The target was DNA-invertase Hin from Bacillota, possibly a single domain of it. Its binding site comprised a helix, the loop and strand that follow, and the nearby N-terminal region. The binder was an antibody Fv.

Target sequence: MSKIGYIRVSTEHQETARQQEIMCDYQVDRIFSEKLSGANTDRPQFRAMLDYVREGDTLYVESISRLGRSTKDLLNIIDTLTEKGVCLCQ

Starting design: VH: QVQLQQSDAELVKPGASVKISCKASGYDFAEFGMHWAKQKPEQGLEWIGYILIELGAAKYNEKFKGKATLTADKSSSTAYMQLNSLTSEDSAVYFCKRSDKGHWGQGTTLTVSS VL: DIQMTQSPASLSVSVGETVTITCRASENINNRLAWYQQKQGKSPQLLVYAASKLGDGVPSRFSGSGSGTQYSLKINSLQSEDFGSYYCQHSYKLPQTFGGGTRLEIK

A model of the two together, with the target as the first chain:
């Protein structure tokens, strides 16, 4: 059971102290950090994270609503995590 | 294979500071956190704190706030713990440990004597 | 802080016996519990994580169980290499805390 952090940071913005404190409060074991650039495209760190997580792991994110670009995308992500037995926490 | 190599034993005087290093190899250093623990010979283990390397952010056990400072250098894959204002109560073995399942450094013995 | 009460503090047993060590948490830690073995002069080594999952390379004579506030480490058919100290630790919330330890001595 690992605690996994997934964060998204803009190349135009510094990571906030709030995001840092949240991940530390959860005692995250491993972080996948996605760099946002422009209108966006691939999420290679998100895919690496999905390949990494296993049944019994907990995924911590600052905002669940920010995991997907749309409601459909978010629901598909939640279905994938649920099928893997991964707990999604905010 | 994951290895955490800690710095050598230290013998120091009360009031001094010491900086213990933990050099990581065999994995992507920045993706994990590093925990630190204290063990005195006739006492159990105490959790000091942890640093999340990617973010450079640390959390401390309240008992060690002001005593310990956790830092890391990504370029050398080395985590550090500085201990300040040393007293005989700081004499112990100190361990670093990667945040996941069970990789520990070999320990660093600190002796504070007048 | 979550207090971890570990018992017994010490045991003296013979090779081949079965041993049970317990940890009680002062509040629910939701299976966020690890067991470590520490030989004298060495660093701790993981035995069990997530209350019941064996660490890599750990012999199957070790097993963890429990939930909520009550957890146990069981060593079946004790071997001579199993002597040393044993610690539980929770990682449920900050600060993480350890049990007081159990010294296992082989007759």
């Amino acid at each position: 059971m690992s605690k996994i952090g997934y964060i998204r940071v803009s190349t135009e913005h510094q990571e906030t102290a709030r995001q840092q404190e949240i991940m530390c409060d959860y005692q995250v074991d491993r972080i996948f950090s996605e760099k946002l650039s422009g209108a966006n495209t691939d999420r290679p760190q998100f895919r690496a994270m999905l390949d990494y997580v296993r049944e019994g792991d907990t995924l911590y994110v600052e905002s669940i609503s920010r995991l997907g670009r749309s409601t459909k995308d978010l629901l598909n992500i939640i279905d994938t995590l649920t099928e893997k037995g991964v707990c999604l926490c905010q | 294979q994951v290895q955490l190599q800690q710095s050598d034993a230290e013998l120091v005087k009360p009031g001094a500071s010491v900086k213990i290093s933990c050099k990581a190899s065999g994995y992507d250093f920045a993706e994990f956190g590093m925990h630190w623990a204290k063990q005195k010979p006739e006492q159990g283990l105490e959790w000091i704190g942890y640093i999340l390397i990617e973010l450079g952010a640390a959390k401390y056990n309240e008992k060690f706030k002001g005593k310990a400072t956790l830092t890391a250098d990504k370029s050398s894959s080395t985590a550090y713990m500085q201990l300040n204002s040393l007293t005989s109560e700081d004499s112990a073995v100190y361990f670093c440990k990667r945040s996941d399942k069970g990789h520990w450094g070999q320990g660093t013995t600190l002796t504070v004597s007048s | 802080d979550i207090q971890m009460t570990q018992s017994p503090a010490s045991l003296s047993v013979s090779v081949g016996e079965t041993v049970t060590i317990t940890c009680r948490a002062s509040e629910n830690i939701n299976n966020r519990l690890a067991w470590y073995q520490q030989k004298q002069g060495k660093s701790p080594q993981l035995l069990v994580y997530a209350a019941s999952k064996l660490g890599d390379g750990v012999p199957s004579r070790f097993s963890g169980s429990g939930s909520g506030t009550q957890y146990s480490l069981k060593i079946n058919s004790l071997q001579s290499e199993d002597f040393g100290s044993y610690y539980c630790q929770h990682s449920y919330k900050l600060p993480q805390t350890f049990g007081g330890g159990t010294r296992l001595e082989i007759k």

All structures and binding effects were computed, not measured, and may be mistaken. Numbering is sequential along each chain; binder residues are marked VH or VL, and unmarked residues belong to the target. Each step modified the best design so far, called the reference, and was compared with it.

Step 1 combined VH K59Y + VL R32P. The lysine formed salt bridges with E21 and D25 on the target helix, while the arginine lay against M1 and hydrogen-bonded to T58. The resulting interface was predicted to be far less stable. No reliable binding arrangement emerged, so lost charge pairing and a loop distorted by proline were only possible explanations.

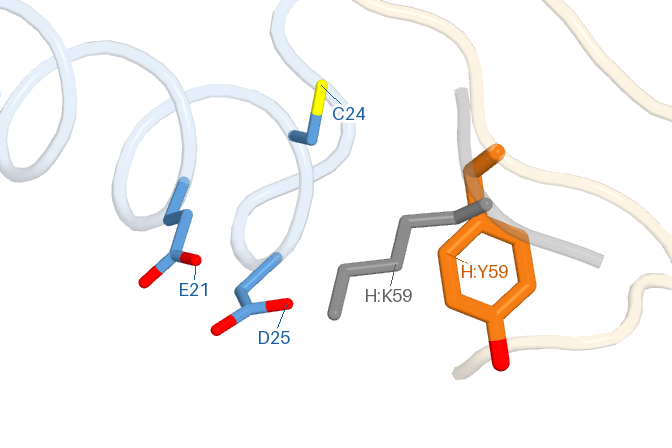
VH K59Y is shown with E21, C24 and D25, with the old side chain in gray, the new in orange and target residues in blue. Dashes in these pictures mark polar contacts in a single prediction; some don't hold up in repeat predictions, and the text doesn't count them.

Step 2 introduced VH L55K + VL Y92G. The CDR-H2 leucine packed against Q20, M23 and I31, whereas the CDR-L3 tyrosine only grazed K3 and Q27. The computed outcome was a decline in binding. The lysine retained only Q20, and the glycine made no lasting contact. A charged side chain probably suited the largely nonpolar patch poorly, although glycine may also have loosened its loop.

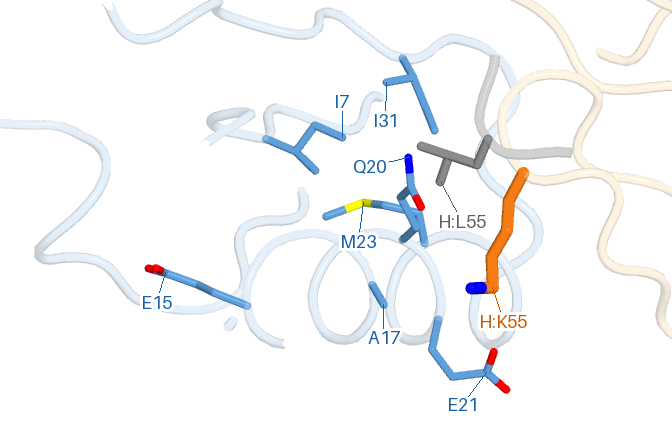
VH L55K is shown with target residues including Q20, M23 and I31.

Step 3 tested VH Y50W + VL Y92H. VH Y50 rested on C24 and Q27 and hydrogen-bonded to the V28 backbone, while VL Y92 was peripheral. The variant showed much poorer predicted binding. Tryptophan preserved the packing but not the hydrogen bond, and histidine remained peripheral. The larger ring, lacking tyrosine's hydroxyl, may have fitted badly against the target loop.

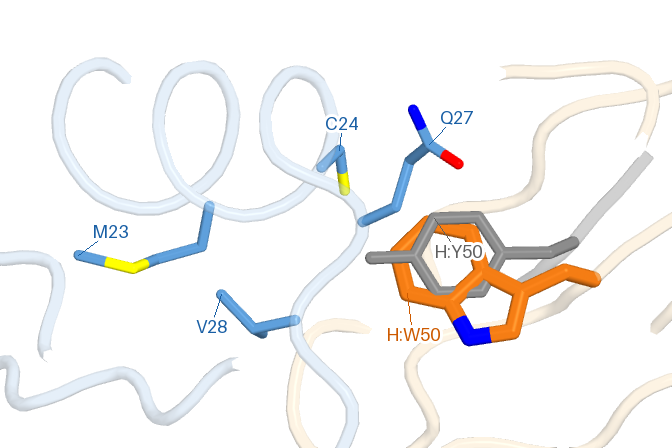
VH Y50W is shown with M23, C24, Q27 and V28.

Step 4 paired VH F32Y + VH L55F. The CDR-H1 phenylalanine lay against R30, and the leucine against Q20, M23 and I31. Grafting these substitutions onto the reference left its modelled grip about the same, and they were not kept. The tyrosine added a hydrogen bond to R30, and VH F55 reached I7 and V9. Losing the M23 packing and a backbone hydrogen bond to Q20 may have offset those gains.

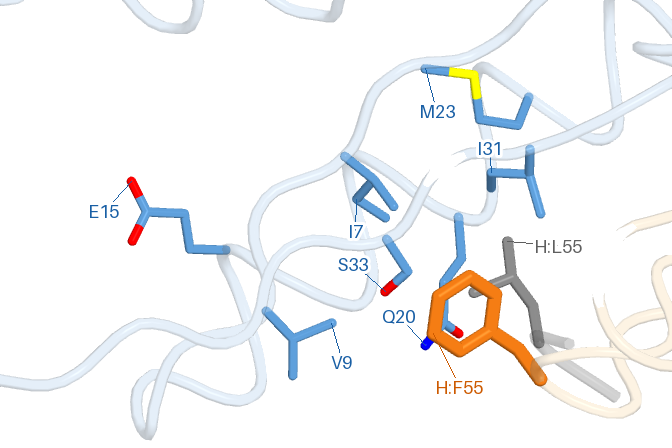
VH L55F is shown with target residues including I7, V9, Q20 and I31.

Step 5 made VH E31D + VL R32W. The glutamate formed a salt bridge with R30 and paired its backbone with that of I31; the CDR-L1 arginine contacted M1 and T58. Once these substitutions were made, the predicted interaction was strengthened, and the variant became the reference. Aspartate kept the salt bridge and backbone pairing. Tryptophan gave up T58 but spread across M1, S2 and K3, suggesting that a broad ring suited the N-terminus, although neither substitution was tested alone.

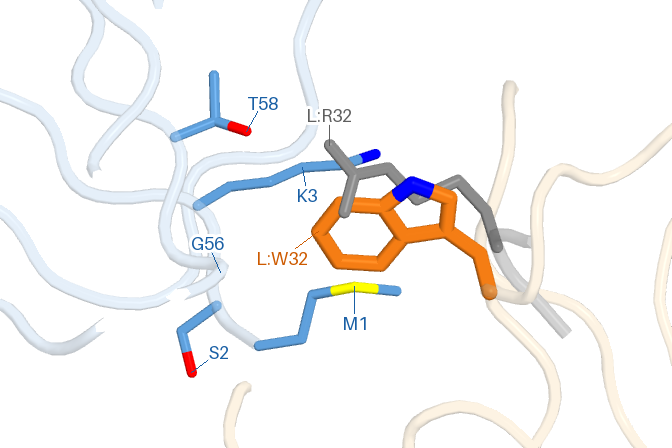
VL R32W is shown with M1, S2, K3, G56 and T58.

Step 6 examined VH Y50K + VL W32M. The tyrosine packed against C24 and Q27 and bonded to nearby target backbone, while the tryptophan covered M1 through K3. The modelled interface was far less stable afterward. The binder could not be placed with confidence, perhaps because flexible side chains could not replace the flat surfaces of the rings.

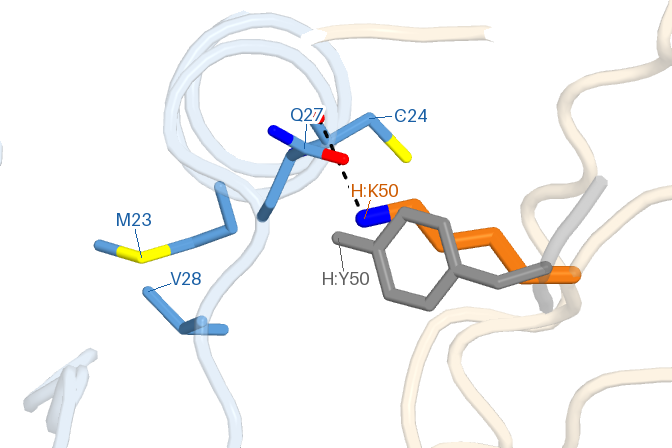
VH Y50K is shown with M23, C24, Q27 and V28.

Step 7 introduced VH A30I + VL Y92W. The alanine only brushed I31, and the tyrosine now bonded through its backbone to K3 and Q27. The predicted result was a decline in binding. Isoleucine found no stable contact, and tryptophan kept the same backbone bonds. Nearby, CDR-H2 lost packing with M23 and S33, so the added bulk may have disturbed neighboring contacts.

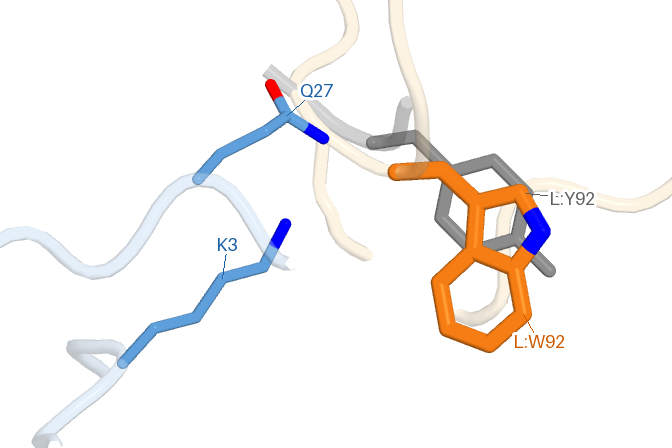
VL Y92W is shown with K3 and Q27.

Step 8 altered CDR-H2 with VH L55F + VH A57L. In this reference the leucine touched Q20 and I31, while the alanine scarcely reached Q20 and C24. The variant showed better computed binding and became the reference. Phenylalanine extended to I7 and V9, and the new leucine settled against Q20 and C24. Fuller hydrophobic packing was the likely reason, but VH L55F had brought no net gain in step 4 and could not be credited alone.

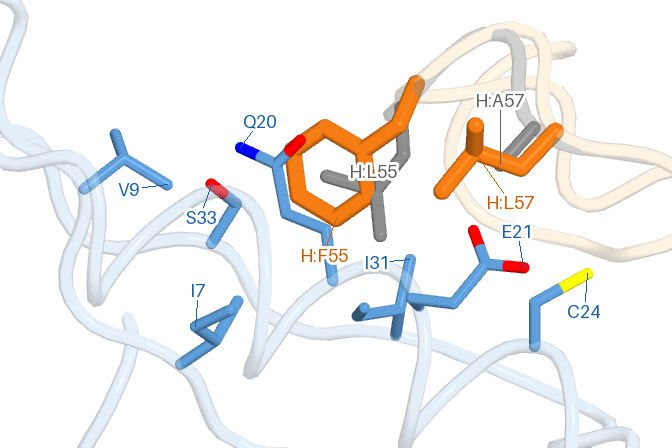
VH L55F + VH A57L is shown with target residues including I7, V9, Q20, C24 and I31.

Step 9 altered CDR-H1 with VH D31P + VH G33S. The aspartate formed a salt bridge with R30, and the two residues paired backbone to backbone with I31 and D29, respectively. Adding these substitutions left the predicted grip essentially unchanged, and the reference stayed. Both pairings survived, and serine bonded to the V28 backbone. That bond may have helped compensate for losing the salt bridge and the VH Y50 bond to V28.

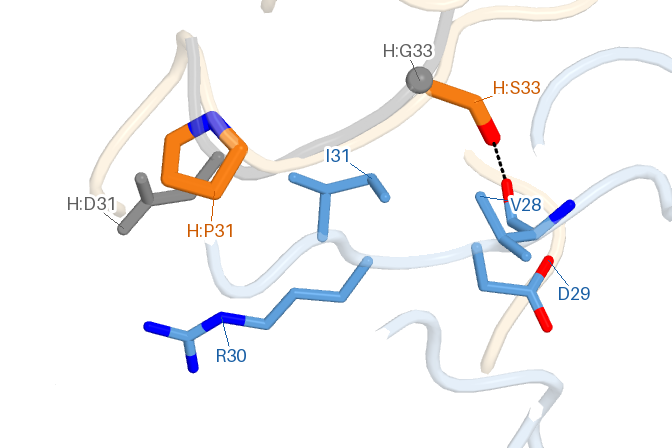
VH D31P + VH G33S is shown with V28, D29, R30 and I31.

Step 10 combined VH G33N + VL K93T. The glycine paired with the D29 backbone, and the lysine made only glancing contact with Q27. With these substitutions, the modelled interaction was severely undermined. Asparagine bonded to the V28 backbone and the threonine backbone to Q27, but CDR-H1 lost its backbone pairing with D29 and I31. This position had accommodated serine, so asparagine may have been too large to let the backbones meet.

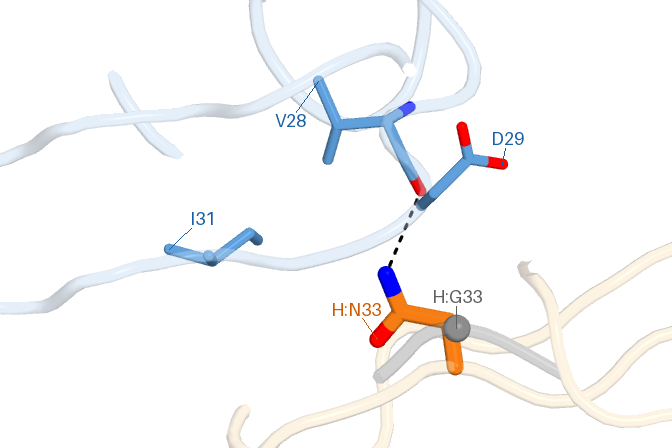
VH G33N is shown with V28, D29 and I31.

Step 11 tested VH Y50F + VH F55W. The tyrosine contacted C24, Q27 and the V28 backbone, and the phenylalanine covered I7, V9, Q20 and I31. The pair was expected to weaken binding greatly. VH F50 kept its packing but had no hydroxyl to offer V28, while VH W55 exchanged V9 for M23. The backbone pairing with D29 also disappeared. The missing hydroxyl, the bulkier ring or both could have been responsible.

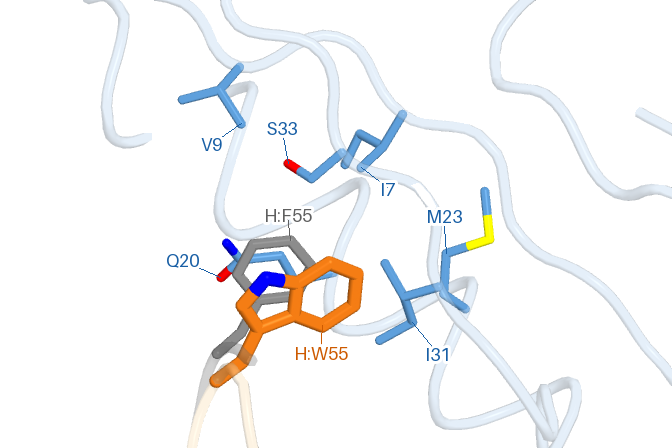
VH F55W is shown with I7, V9, Q20, M23, I31 and S33.

Step 12 made VH F55D + VL Y92W. The phenylalanine occupied the patch around I7, V9 and I31, and the tyrosine lightly touched K3 and Q27. The interface was computed to be much less stable. Aspartate hardly reached I31, tryptophan only skimmed Q27, and the binder shifted, losing its CDR-H1 backbone pairing. As in step 2, a charge appeared ill suited to this nonpolar surface.

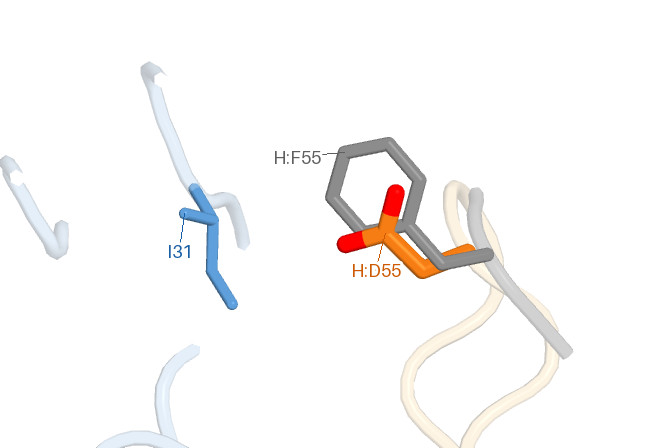
VH F55D is shown with I31, with the previous binder superimposed on the new pose.

Step 13 introduced VH L57N + VH S99P. The leucine lay against Q20 and C24, and the CDR-H3 serine touched and hydrogen-bonded to D29. The predicted outcome was no appreciable change, so the reference was retained. Asparagine kept C24 and bonded to E21, while proline touched D29 without a hydrogen bond. The new polar contact may have balanced that loss and the reduced CDR-H2 packing.

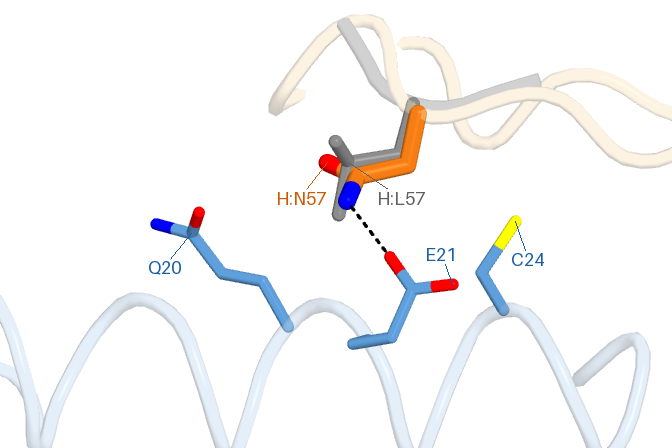
VH L57N is shown with Q20, E21 and C24.

Step 14 paired VH F32L + VL S91Q. The phenylalanine rested against R30, and the serine backbone bonded to K3. The variant showed far poorer modelled binding. Both replacements preserved those contacts, which therefore did not explain the result. VH D100 gained hydrogen bonds but also came close to the similarly charged D29, making repulsion one possible contributor.

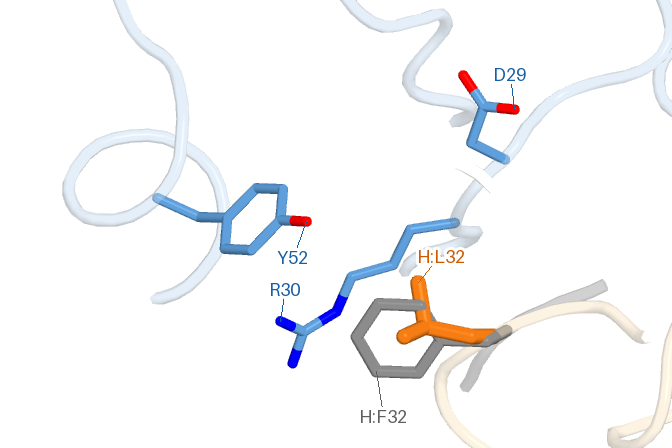
VH F32L is shown with D29, R30 and Y52.

Step 15 examined VH K101V + VL N30Y. The CDR-H3 lysine had no persistent target contact, and the CDR-L1 asparagine only grazed M1. The pair was expected to improve binding and was carried forward. Valine remained out of contact, and tyrosine still only grazed M1. Hydrogen bonds to Q27 and D29 rearranged elsewhere, but the contacts offered no clear explanation.

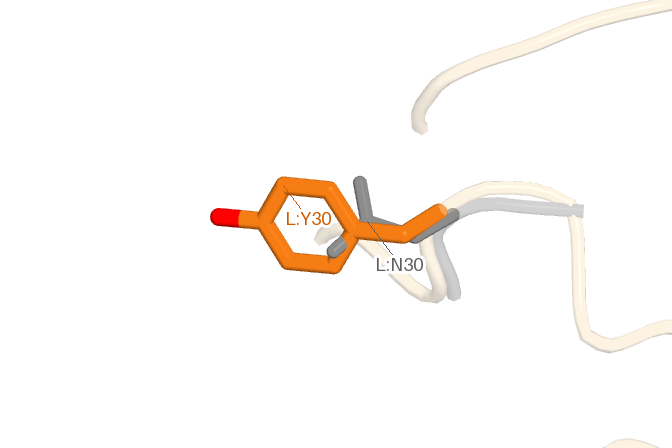
VL N30Y is shown with no target residue near enough to be drawn.

The design from step 15 was the best overall, with far better predicted binding than the start and a confidently modelled interface. It carried VH D31, F55, L57 and V101, together with VL Y30 and W32, as its differences from the starting sequence.

Final design: VH: QVQLQQSDAELVKPGASVKISCKASGYDFADFGMHWAKQKPEQGLEWIGYILIEFGLAKYNEKFKGKATLTADKSSSTAYMQLNSLTSEDSAVYFCKRSDVGHWGQGTTLTVSS VL: DIQMTQSPASLSVSVGETVTITCRASENIYNWLAWYQQKQGKSPQLLVYAASKLGDGVPSRFSGSGSGTQYSLKINSLQSEDFGSYYCQHSYKLPQTFGGGTRLEIK

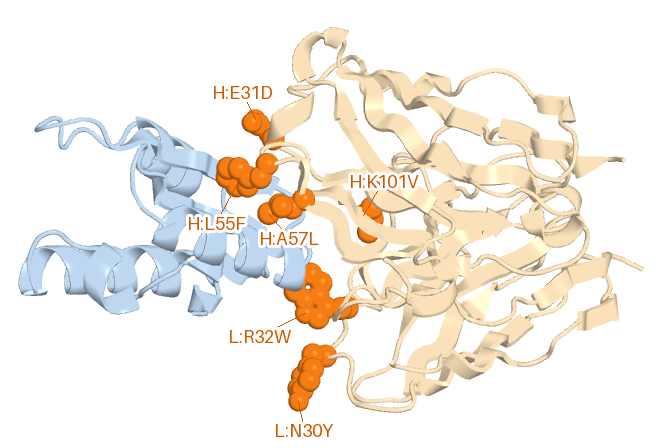
The final complex is shown with the target in pale blue, the binder in pale orange and the side chains that differ from the start as orange spheres.

Overall, the predictions favored an interface built around CDR-H2. They preferred tyrosine at VH 50, with its ring against C24 and Q27 and its hydroxyl available to the V28 backbone. Leucine at VH 52 and phenylalanine at VH 55 covered the nonpolar surface around I31, with leucine at VH 57 against the helix, although asparagine was tolerated there in combination. Lysine at VH 59 complemented E21 and D25.

Around this core, they favored CDR-H1 backbone pairing with D29 and I31, a small residue at VH 33 and an aromatic ring at VH 32 against R30. The salt bridge from VH 31 appeared replaceable. Tryptophan at VL 32 suited the target's N-terminus. Disfavored designs included those with a charge at VH 55, asparagine at VH 33, or a replacement for tyrosine at VH 50 or VL 92. Because substitutions were always made in pairs, each of these preferences remained an inference.